Side-chain swaps in a nanobody against THEP1

The target was the nucleoside-triphosphatase THEP1 from Methanopyrus kandleri.

Target sequence: MPHNVVLTGRPGIGKTTVCLKVRNVLEEEGYTVGGIYCPEIREGGRRIGFEIVDLTEGDRYLLAREGASGPRVGRYGVFVDNLERAAESIERAVKRTDVVIVDEVGPMELKSNAFVDAVRRAADAHTPAIFVVHERSRHPVVVDLREERPDVVRFRVTLSNRDELSDRILEHVLEWLEER

Starting nanobody, numbered sequentially rather than by an antibody scheme: EVQLVESGGGLVQAGGSLRLSCAASGFTDDGGLNYWYRQAPGKQRVVVASISARGNTDYSNSVKGRFTISRDNAKNTVYLQMNSLKPEDTAVYYCARTTEEDTGLELHWGQGTQVTVSS

Predicted structure:
């Protein structure tokens, strides 16, 4: 039986919106949701960086920023030490919460081996997990989630389906939670 | 409605110290990160330090060990203690704060305060 949902889709298509809608419903039903998501920081419509929102611990850190030092993805420098904090949060969420969200497993997050290992452990665990993965990355952990693992229900988010996907995801996740 | 007001800038000799303050008002979302940025002449604004509501801090490598960001939630104020100042630290310093907007974050700025470090 699958215990994982994997979402893909073009940047800006609404993947995070789907995840947060699922989170809100799960929390209204009395379930706890942990993990992380990575909102973009905007200034007057221009994207200048990203934060990490730590759903497990209720905290925030920098993920990436224009002009920052560290390994680069495009024009952004990546705060790799904060991805280690995020990895620990994901691992704690697997143990302490009913559902884990990891949004996104992408080029910035993949700069941390600890983050990669935490994603693998979350996918291997029985705790229901929702991963948003990069559509084009060839990193082994992403390819495994996006294309190969048998224990995953996969959705590509599109304009035509994005308004209904939260309900479809909830159907799977609530079923998995009830069988525990 | 939302407002960030910096103070504490000035002229100081290399090796000296300054403490910047950033008073916030009008924010209803208390979950965002608070930042200090700086902009040197002819350069882009860059992040110097950040602090979360829970006190988690990050620093750029160029200031780590010399600068300390802190917050006083009762006063809605964020501070930047700048020690061992160098001429390279000369810049306009801005406080900033992110707030939630749908699934993303909007960055709000103060007006800035000038710090000048003479050799």
């Amino acid at each position: 039986m699958p215990h994982n949902v994997v979402l893909t889709g073009r940047p800006g298509i609404g993947k995070t919106t789907v995840c947060l809608k699922v989170r809100n419903v799960l929390e209204e039903e009395g379930y706890t949701v942990g993990g992380i998501y990575c909102p973009e920081i905007r200034e007057g419509g221009r994207r200048i960086g990203f934060e990490i929102v730590d759903l497990t611990e209720g905290d925030r850190y920098l993920l990436a920023r224009e002009g920052a030092s560290g390994p680069r993805v495009g024009r952004y420098g990546v705060f790799v030490d904060n991805l280690e904090r995020a990895a620990e949060s994901i691992e704690r969420a697997v143990k302490r919460t009913d559902v884990v969200i990891v949004d996104e497993v992408g080029p910035m997050e993949l700069k941390s081996n600890a983050f990669v290992d935490a994603v693998r452990r979350a996918a291997d665990a029985h705790t229901p997990a929702i991963f948003v993965v990069h559509e084009r990355s060839r990193h082994p952990v992403v390819v495994d989630l996006r294309e190969e693992r048998p224990d995953v229900v996969r959705f590509r988010v599109t304009l035509s389906n994005r308004d209904e996907l939260s309900d479809r995801i909830l159907e799977h996740v609530l079923e998995w939670l009830e069988e525990r | 409605e939302v407002q960030l007001v910096e103070s504490g800038g000035g002229l100081v000799q290399a090796g000296g110290s300054l403490r910047l303050s950033c008073a916030a008002s009008g924010f209803t979302d208390d979950g965002g990160l608070n930042y200090w940025y700086r902009q040197a002449p002819g350069k882009q604004r860059v992040v110097v330090a950040s602090i979360s509501a829970r006190g988690n801090t990050d620093y750029s490598n160029s200031v780590k060990g010399r600068f300390t960001i802190s917050r006083d939630n009762a006063k809605n104020t964020v501070y930047l203690q700048m020690n061992s100042l160098k001429p390279e630290d000369t810049a306009v310093y801005y406080c900033a704060r992110t707030t939630e907007e749908d699934t993303g974050l909007e960055l709000h700025w103060g007006q800035g305060t000038q710090v000048t470090v003479s050799s």

Every structure and every change in binding described here was computed, not measured.

1. The first trial changed the nanobody's arginine 54 to glycine and asparagine 56 to isoleucine in CDR2, and glutamate 100 to phenylalanine in CDR3. With these swaps, the modelled complex seemed about as tightly bound as before. Ile56 settled against target Tyr61 and Arg85, while Phe100 traded a salt bridge to target Arg60 for packing against target Tyr37, Pro39 and Arg60. Gly54, however, gave up the arginine's hydrogen bonds to the target backbone at Glu57 and Gly58. Gains and losses may have cancelled, and the starting sequence remained the working design.

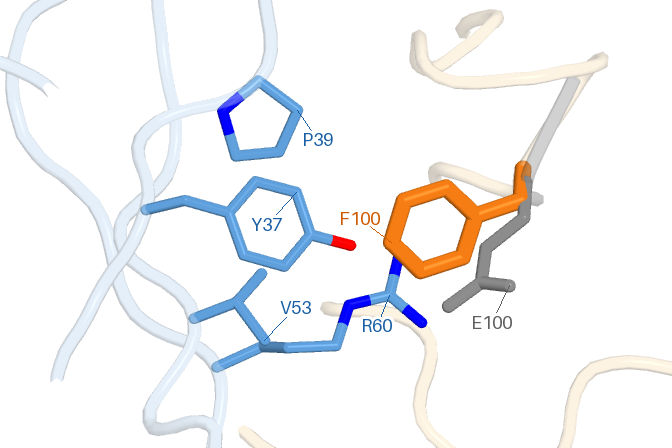
Glutamate 100 to phenylalanine, with the old side chain gray, the new one orange, and target Tyr37, Pro39, Val53 and Arg60 blue. Here and below, any dashes link polar atoms that lie close in one sampled model; a bond that most other predictions lack is treated as absent in the text.

2. This trial combined alanine 53 to valine, asparagine 56 to isoleucine, glutamate 100 to phenylalanine and threonine 103 to valine. In the prediction, the variant looked like a better binder than the working design, and replaced it. Ile56 again met target Tyr61 and Arg85, and Phe100 lay against target Tyr37, Val53 and Arg60. Val103, with a methyl in place of threonine's hydroxyl, kept its contact with target Thr16 and Thr17 and also reached Leu20 on that helix. The nanobody's Val53 only grazed target Asp59. Added nonpolar packing, this time with Arg54 retained, plausibly explained the gain, though no swap was tested alone.

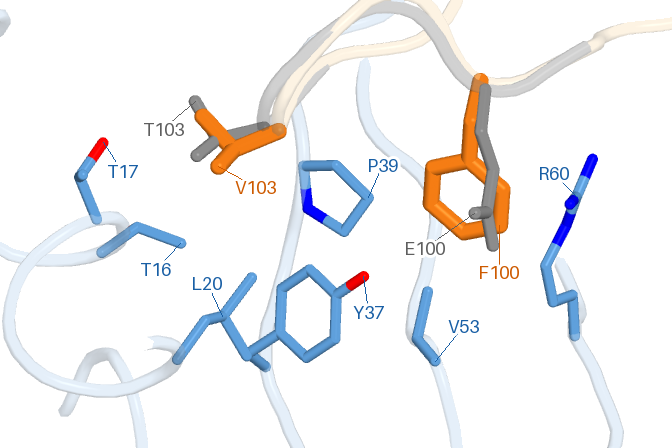
Threonine 103 to valine and glutamate 100 to phenylalanine, with target Thr16, Thr17, Leu20, Tyr37 and Arg60.

3. Next came valine 53 to arginine and arginine 54 to tyrosine in CDR2, with glutamate 106 to asparagine in CDR3. Basically, these swaps pushed predicted binding downward, and they were dropped. Arg53 formed no salt bridge with nearby target Asp59. Tyr54 still rested on that aspartate but lost the hydrogen bonds to it and to the target Glu57 backbone, and the shorter Asn106 no longer bonded to the backbone of target Gly44. The missing polar contacts were a likely cause.

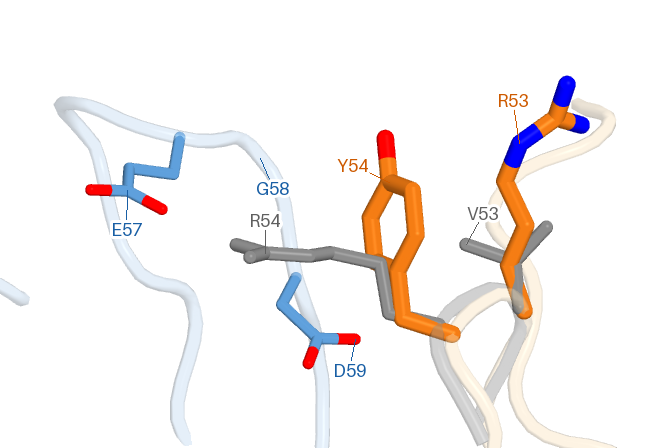
Arginine 54 to tyrosine and valine 53 to arginine, with target Glu57, Gly58 and Asp59.

4. The swaps here were leucine 33 to valine in CDR1, arginine 54 to glycine and phenylalanine 100 to leucine. With them, the modelled complex seemed more loosely bound, so the working design stood. Val33 kept target Glu51 but exchanged target Tyr61 and Leu62 for Arg60, and Gly54 retained only a backbone hydrogen bond to target Asp59. Leu100 scarcely reached target Tyr37 and Arg60, suggesting that a flat ring covered this patch better than a branched chain.

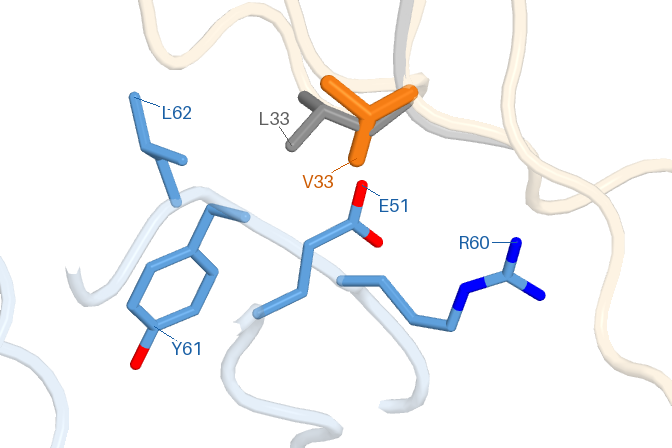
Leucine 33 to valine, with target Glu51, Arg60, Tyr61 and Leu62.

5. Leucine 33 to valine and arginine 54 to glycine were tried again, now with glycine 31 to lysine in CDR1. This variant was predicted to be a better binder than the working design, and took its place. Val33 and Gly54 behaved as in trial 4. Where Gly31 had only brushed target Arg60, Lys31 lay against target Gly58 and hydrogen-bonded to its backbone, as a long side chain tipped with an amine can. The contrast with trial 4 could have come from gaining Lys31, keeping Phe100, or both.

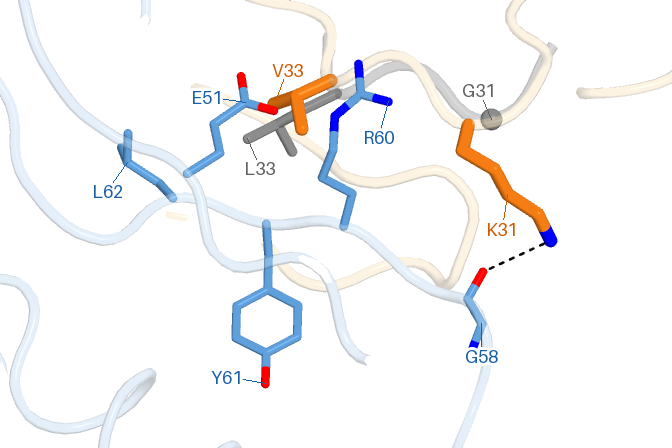
Leucine 33 to valine and glycine 31 to lysine, with target Glu51, Gly58, Arg60, Tyr61 and Leu62.

6. This trial changed valine 53 to lysine and aspartate 58 to serine, both in CDR2. Basically, the pair left predicted binding about where it was, and was not kept. Lys53 stayed at the fringe of target Asp59, as valine had. Ser58 preserved the packing against target Phe79 and the hydrogen bond to target Asn82, so those contacts apparently did not require a negative charge.

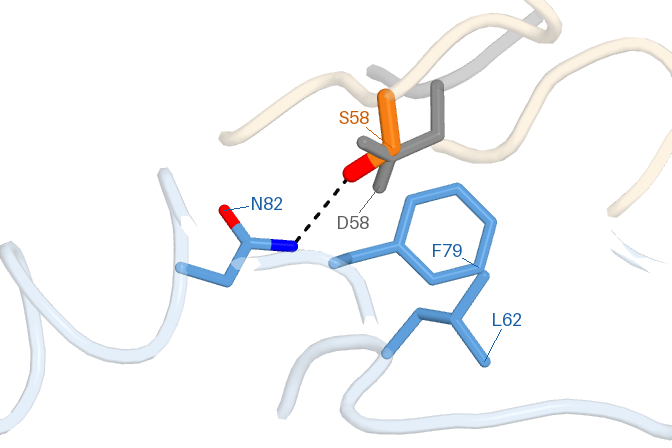
Aspartate 58 to serine, with target Leu62, Phe79 and Asn82.

7. Valine 33 to glutamine, valine 53 to histidine, isoleucine 56 to methionine and phenylalanine 100 to valine came together. With these swaps, the computed complex seemed far more loosely bound, and none was adopted. Gln33 touched target Tyr61 instead of Arg60, His53 found no lasting partner, and Met56 lost target Tyr61. The small Val100 let go of target Tyr37 and Pro39. CDR2 also lost hydrogen bonds to target Asp59 and Asn82, so the damage was probably spread over several loops.

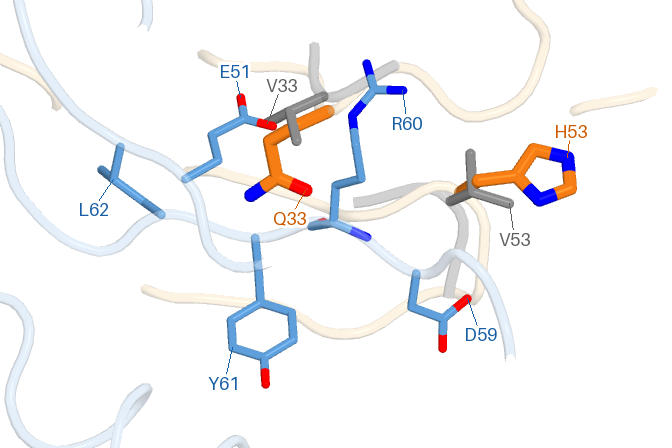
Valine 33 to glutamine and valine 53 to histidine, with target Glu51, Asp59, Arg60 and Tyr61.

8. The next trial paired valine 33 to asparagine in CDR1 with leucine 107 to glutamine in CDR3. In the model, the variant looked like a far worse binder than the working design, and was set aside. Both residues kept their packing and even added hydrogen bonds, Asn33 to target Glu51 and the Arg60 backbone, and Gln107 to target Arg65. Elsewhere, nanobody Asp58 lost its bond to target Asn82. Polar amides must shed water to enter an interface, and the new bonds may not have repaid that cost.

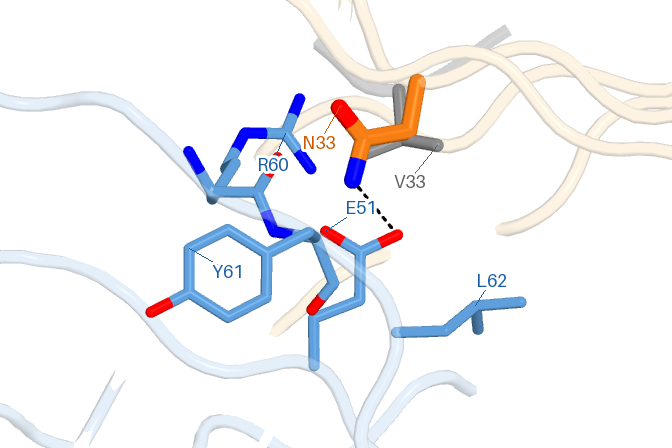
Valine 33 to asparagine, with target Glu51, Arg60, Tyr61 and Leu62.

9. This trial changed aspartate 30 to serine, valine 53 to alanine, aspartate 58 to asparagine and threonine 99 to aspartate. Basically, the set pushed expected binding downward, and was discarded. The swapped residues' own contacts did not explain it: Asn58 still met target Phe79 and Asn82, and the others touched little or nothing before or after. The effect may have been indirect, since nanobody Ser52 and Gly54 lost their hydrogen bonds to target Asp59.

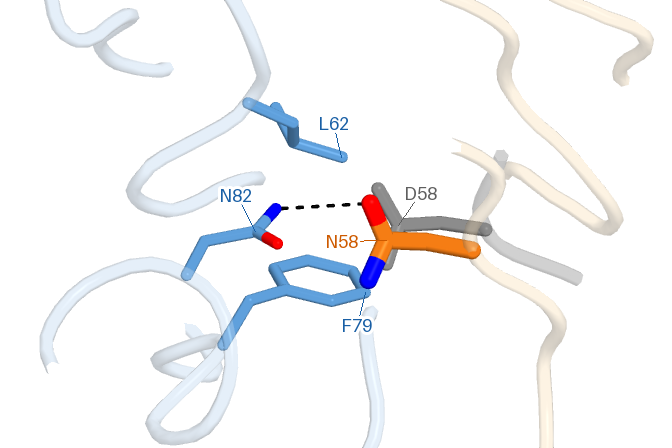
Aspartate 58 to asparagine, with target Leu62, Phe79 and Asn82.

10. Tyrosine 35 to arginine in CDR1 was combined with serine 52 to arginine in CDR2. With this pair, the predicted complex seemed far more loosely bound, leaving the working design unchanged. Tyr35 had hydrogen-bonded to target Glu51 and leaned on Leu62, while Ser52 had bonded to target Asp59 beside Tyr61. Afterward, the nanobody could not be placed reliably. Although arginine complements acidic partners in charge, it may have been too long for these close-fitting positions.

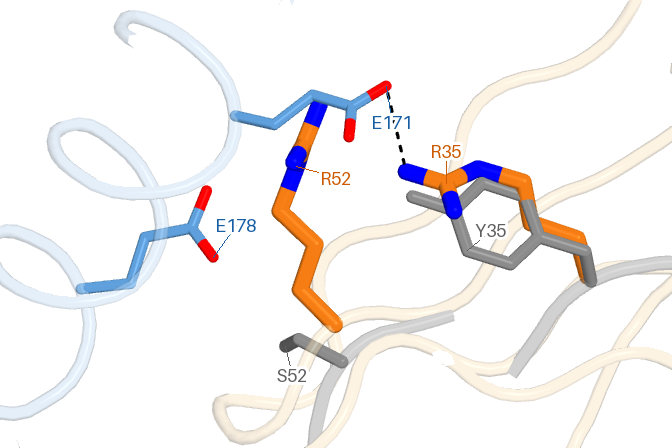
Tyrosine 35 to arginine and serine 52 to arginine, with the old binder laid onto the new pose and target Glu171 and Glu178 drawn.

11. The swaps were aspartate 29 to glutamate, valine 53 to tyrosine, aspartate 58 to glutamine and threonine 99 to tryptophan. The variant was computed to be a worse binder than the working design, and went no further. Glu29 kept its charge but lost the salt bridge to target Arg60, which nanobody Asp30 picked up. Tyr53 gained a backbone hydrogen bond to target Asp59, Gln58 kept the old partners, and Trp99 hardly engaged the target. In CDR3, Leu105 lost target Arg60 and Glu106 lost target Gly44, which may have contributed.

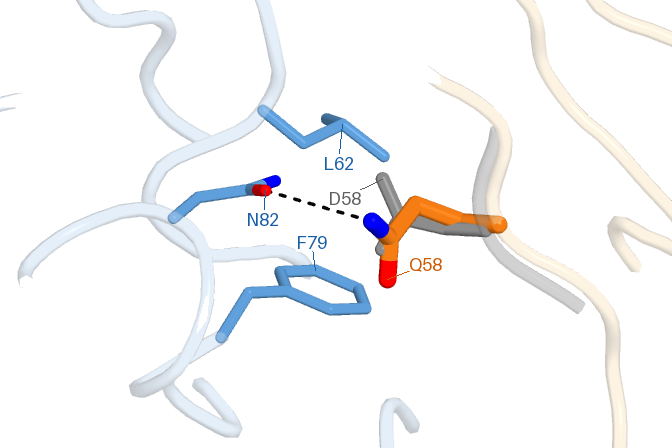
Aspartate 58 to glutamine, with target Leu62, Phe79 and Asn82.

12. Tyrosine 35 to arginine and serine 52 to arginine returned, joined by glycine 54 to glutamine. Basically, they pushed predicted binding steeply downward, and were not retained. Gly54 had bonded through its backbone to target Asp59, also the partner of nanobody Ser52. The new arrangement was too uncertain to interpret, but the arginine pair had produced a similar fall without the glutamine.

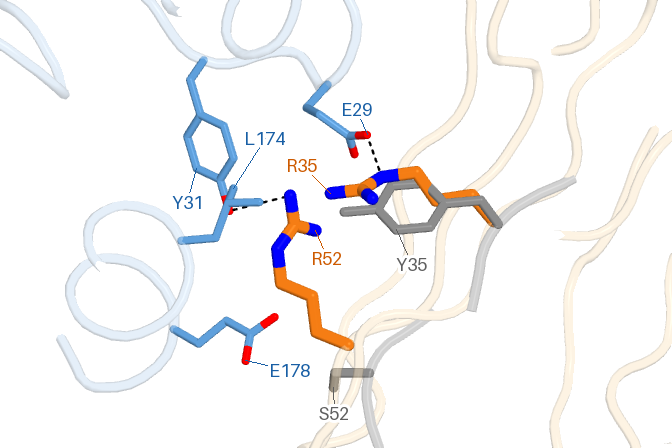
Serine 52 to arginine and tyrosine 35 to arginine, with the old binder overlaid on the new pose and target Glu29, Tyr31, Leu174 and Glu178 drawn.

13. This trial changed lysine 31 to aspartate, phenylalanine 100 to methionine, glutamate 106 to histidine and leucine 107 to tryptophan. With these swaps, the modelled complex seemed far more loosely bound, and the working design stayed. No trustworthy binding geometry emerged. The swaps removed the side chains that had bonded to target Gly58 and Gly44, along with the ring against target Tyr37. They also added bulk where Leu107 had touched target Ile48 and paired backbone to backbone with Arg42. Any of these could have mattered.

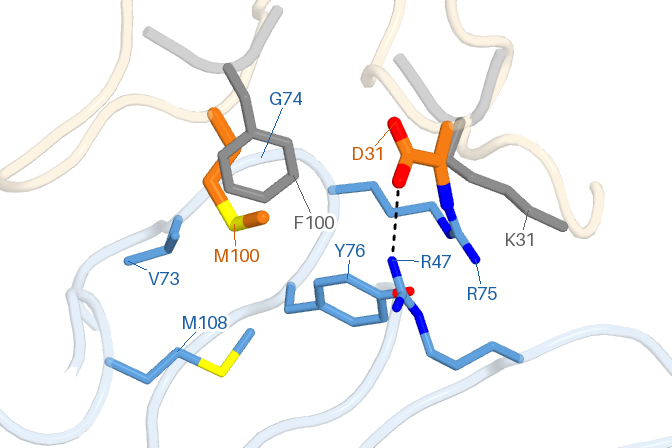
Phenylalanine 100 to methionine and lysine 31 to aspartate, with the old binder laid onto the new pose near target Arg47, Arg75, Tyr76 and Met108.

14. Asparagine 34 to methionine in CDR1 came with aspartate 102 to glycine in CDR3. In the prediction, this variant looked like a slightly better binder than the working design, and both swaps were carried forward. Neither position had a lasting contact with the target before or after, so the contacts offered no explanation. An effect on the nanobody's internal packing or loop shape was possible.

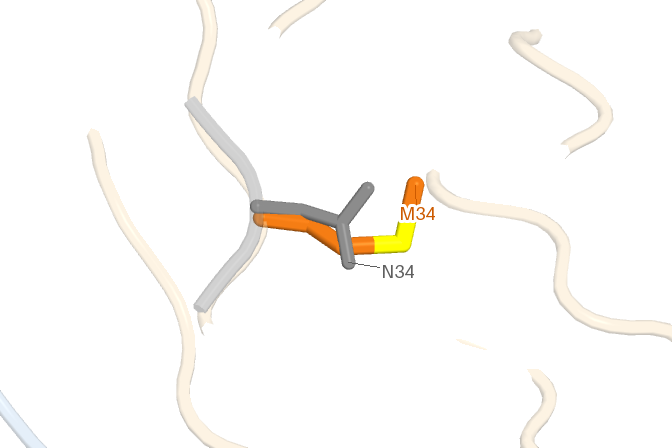
Asparagine 34 to methionine, with no target residue near enough to draw.

15. Next were valine 33 to tryptophan and glutamate 106 to serine. Basically, the swaps pushed computed binding sharply downward, and were dropped. The model gave no dependable placement for the nanobody. Tryptophan may have overfilled the space valine occupied against target Glu51 and Arg60, and serine was probably too short to replace glutamate's bond to target Gly44.

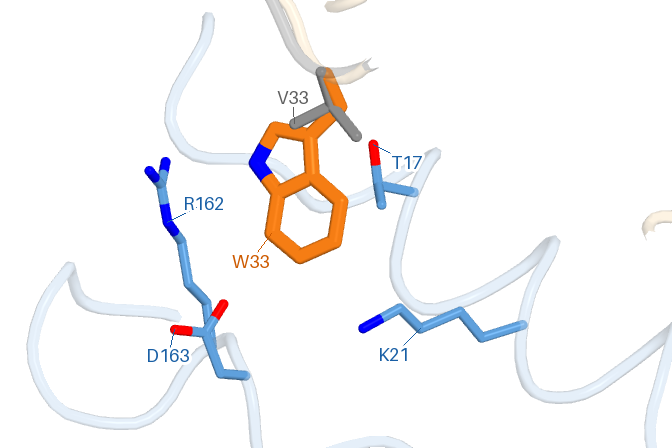
Valine 33 to tryptophan, with the old binder overlaid on the new pose near target Thr17, Lys21, Arg162 and Asp163.

16. This trial combined lysine 31 to tryptophan, glutamate 106 to tyrosine and leucine 107 to glutamate. With them, the predicted complex seemed far more loosely bound, and the working design was kept. The nanobody's position was again uncertain. Bulky rings may have been unable to reproduce the hydrogen bonds to target Gly58 and Gly44, and a carboxylate would be a poor partner for the nonpolar target Ile48.

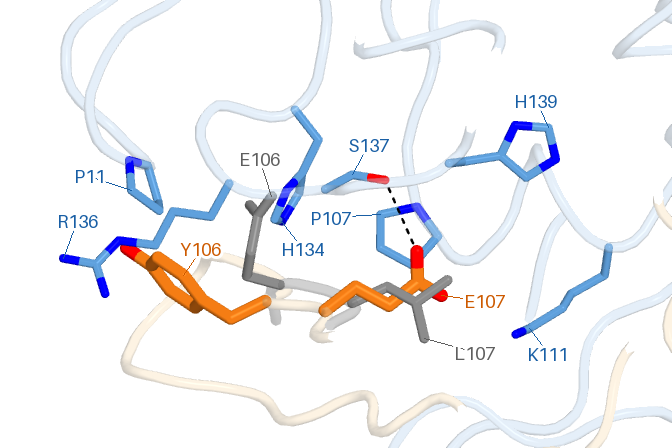
Leucine 107 to glutamate and glutamate 106 to tyrosine, with the old binder laid onto the new pose near target Lys111, His134, Arg136 and His139.

The best design overall came from trial 14 and was predicted to bind far better than the start, with a confidently modelled interface. It carried Val53, Ile56, Phe100 and Val103 from trial 2, Lys31, Val33 and Gly54 from trial 5, and Met34 and Gly102 from trial 14.

Final sequence: EVQLVESGGGLVQAGGSLRLSCAASGFTDDKGVMYWYRQAPGKQRVVVASISVGGITDYSNSVKGRFTISRDNAKNTVYLQMNSLKPEDTAVYYCARTTFEGVGLELHWGQGTQVTVSS

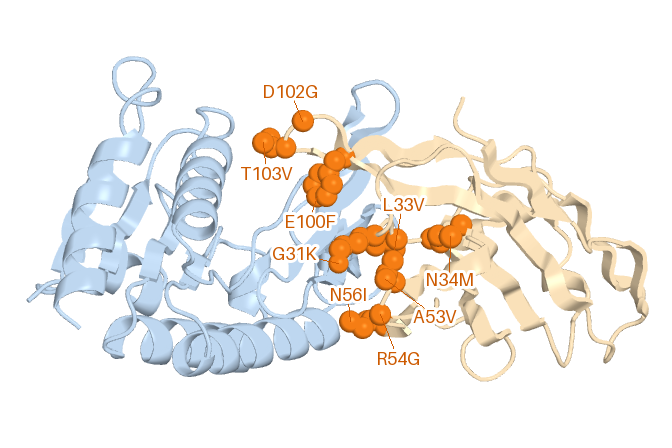
The whole final complex, with the target pale blue, the binder pale orange, and side chains that differ from the start as orange spheres.

Against this target, the predictions favored keeping a core of original contacts. Nanobody Leu105 and Leu107 paired their backbones with the target strand at Glu40 and Arg42. Tyr35 and Thr98 hydrogen-bonded to target Glu51, the small Ser52 to target Asp59, and framework Tyr37 and Trp109 to target Arg65 and Glu43.

Around that core, the favored designs had an aromatic ring at 100 against target Tyr37 and Arg60, isoleucine at 56 against target Tyr61 and Arg85, and a modest aliphatic side chain at 33. Lys31 and Glu106 reached the target backbone, and Asp29 paired with target Arg60. Position 58 appeared to accept either aspartate or serine. These preferences were inferred from groups of swaps.

The predictions disfavored combinations that put arginines at 35 and 52, put polar or very large residues at 33 or 107, removed the ring at 100, or replaced Glu106. Neither an extra hydrogen bond nor a complementary charge was enough to ensure better predicted binding.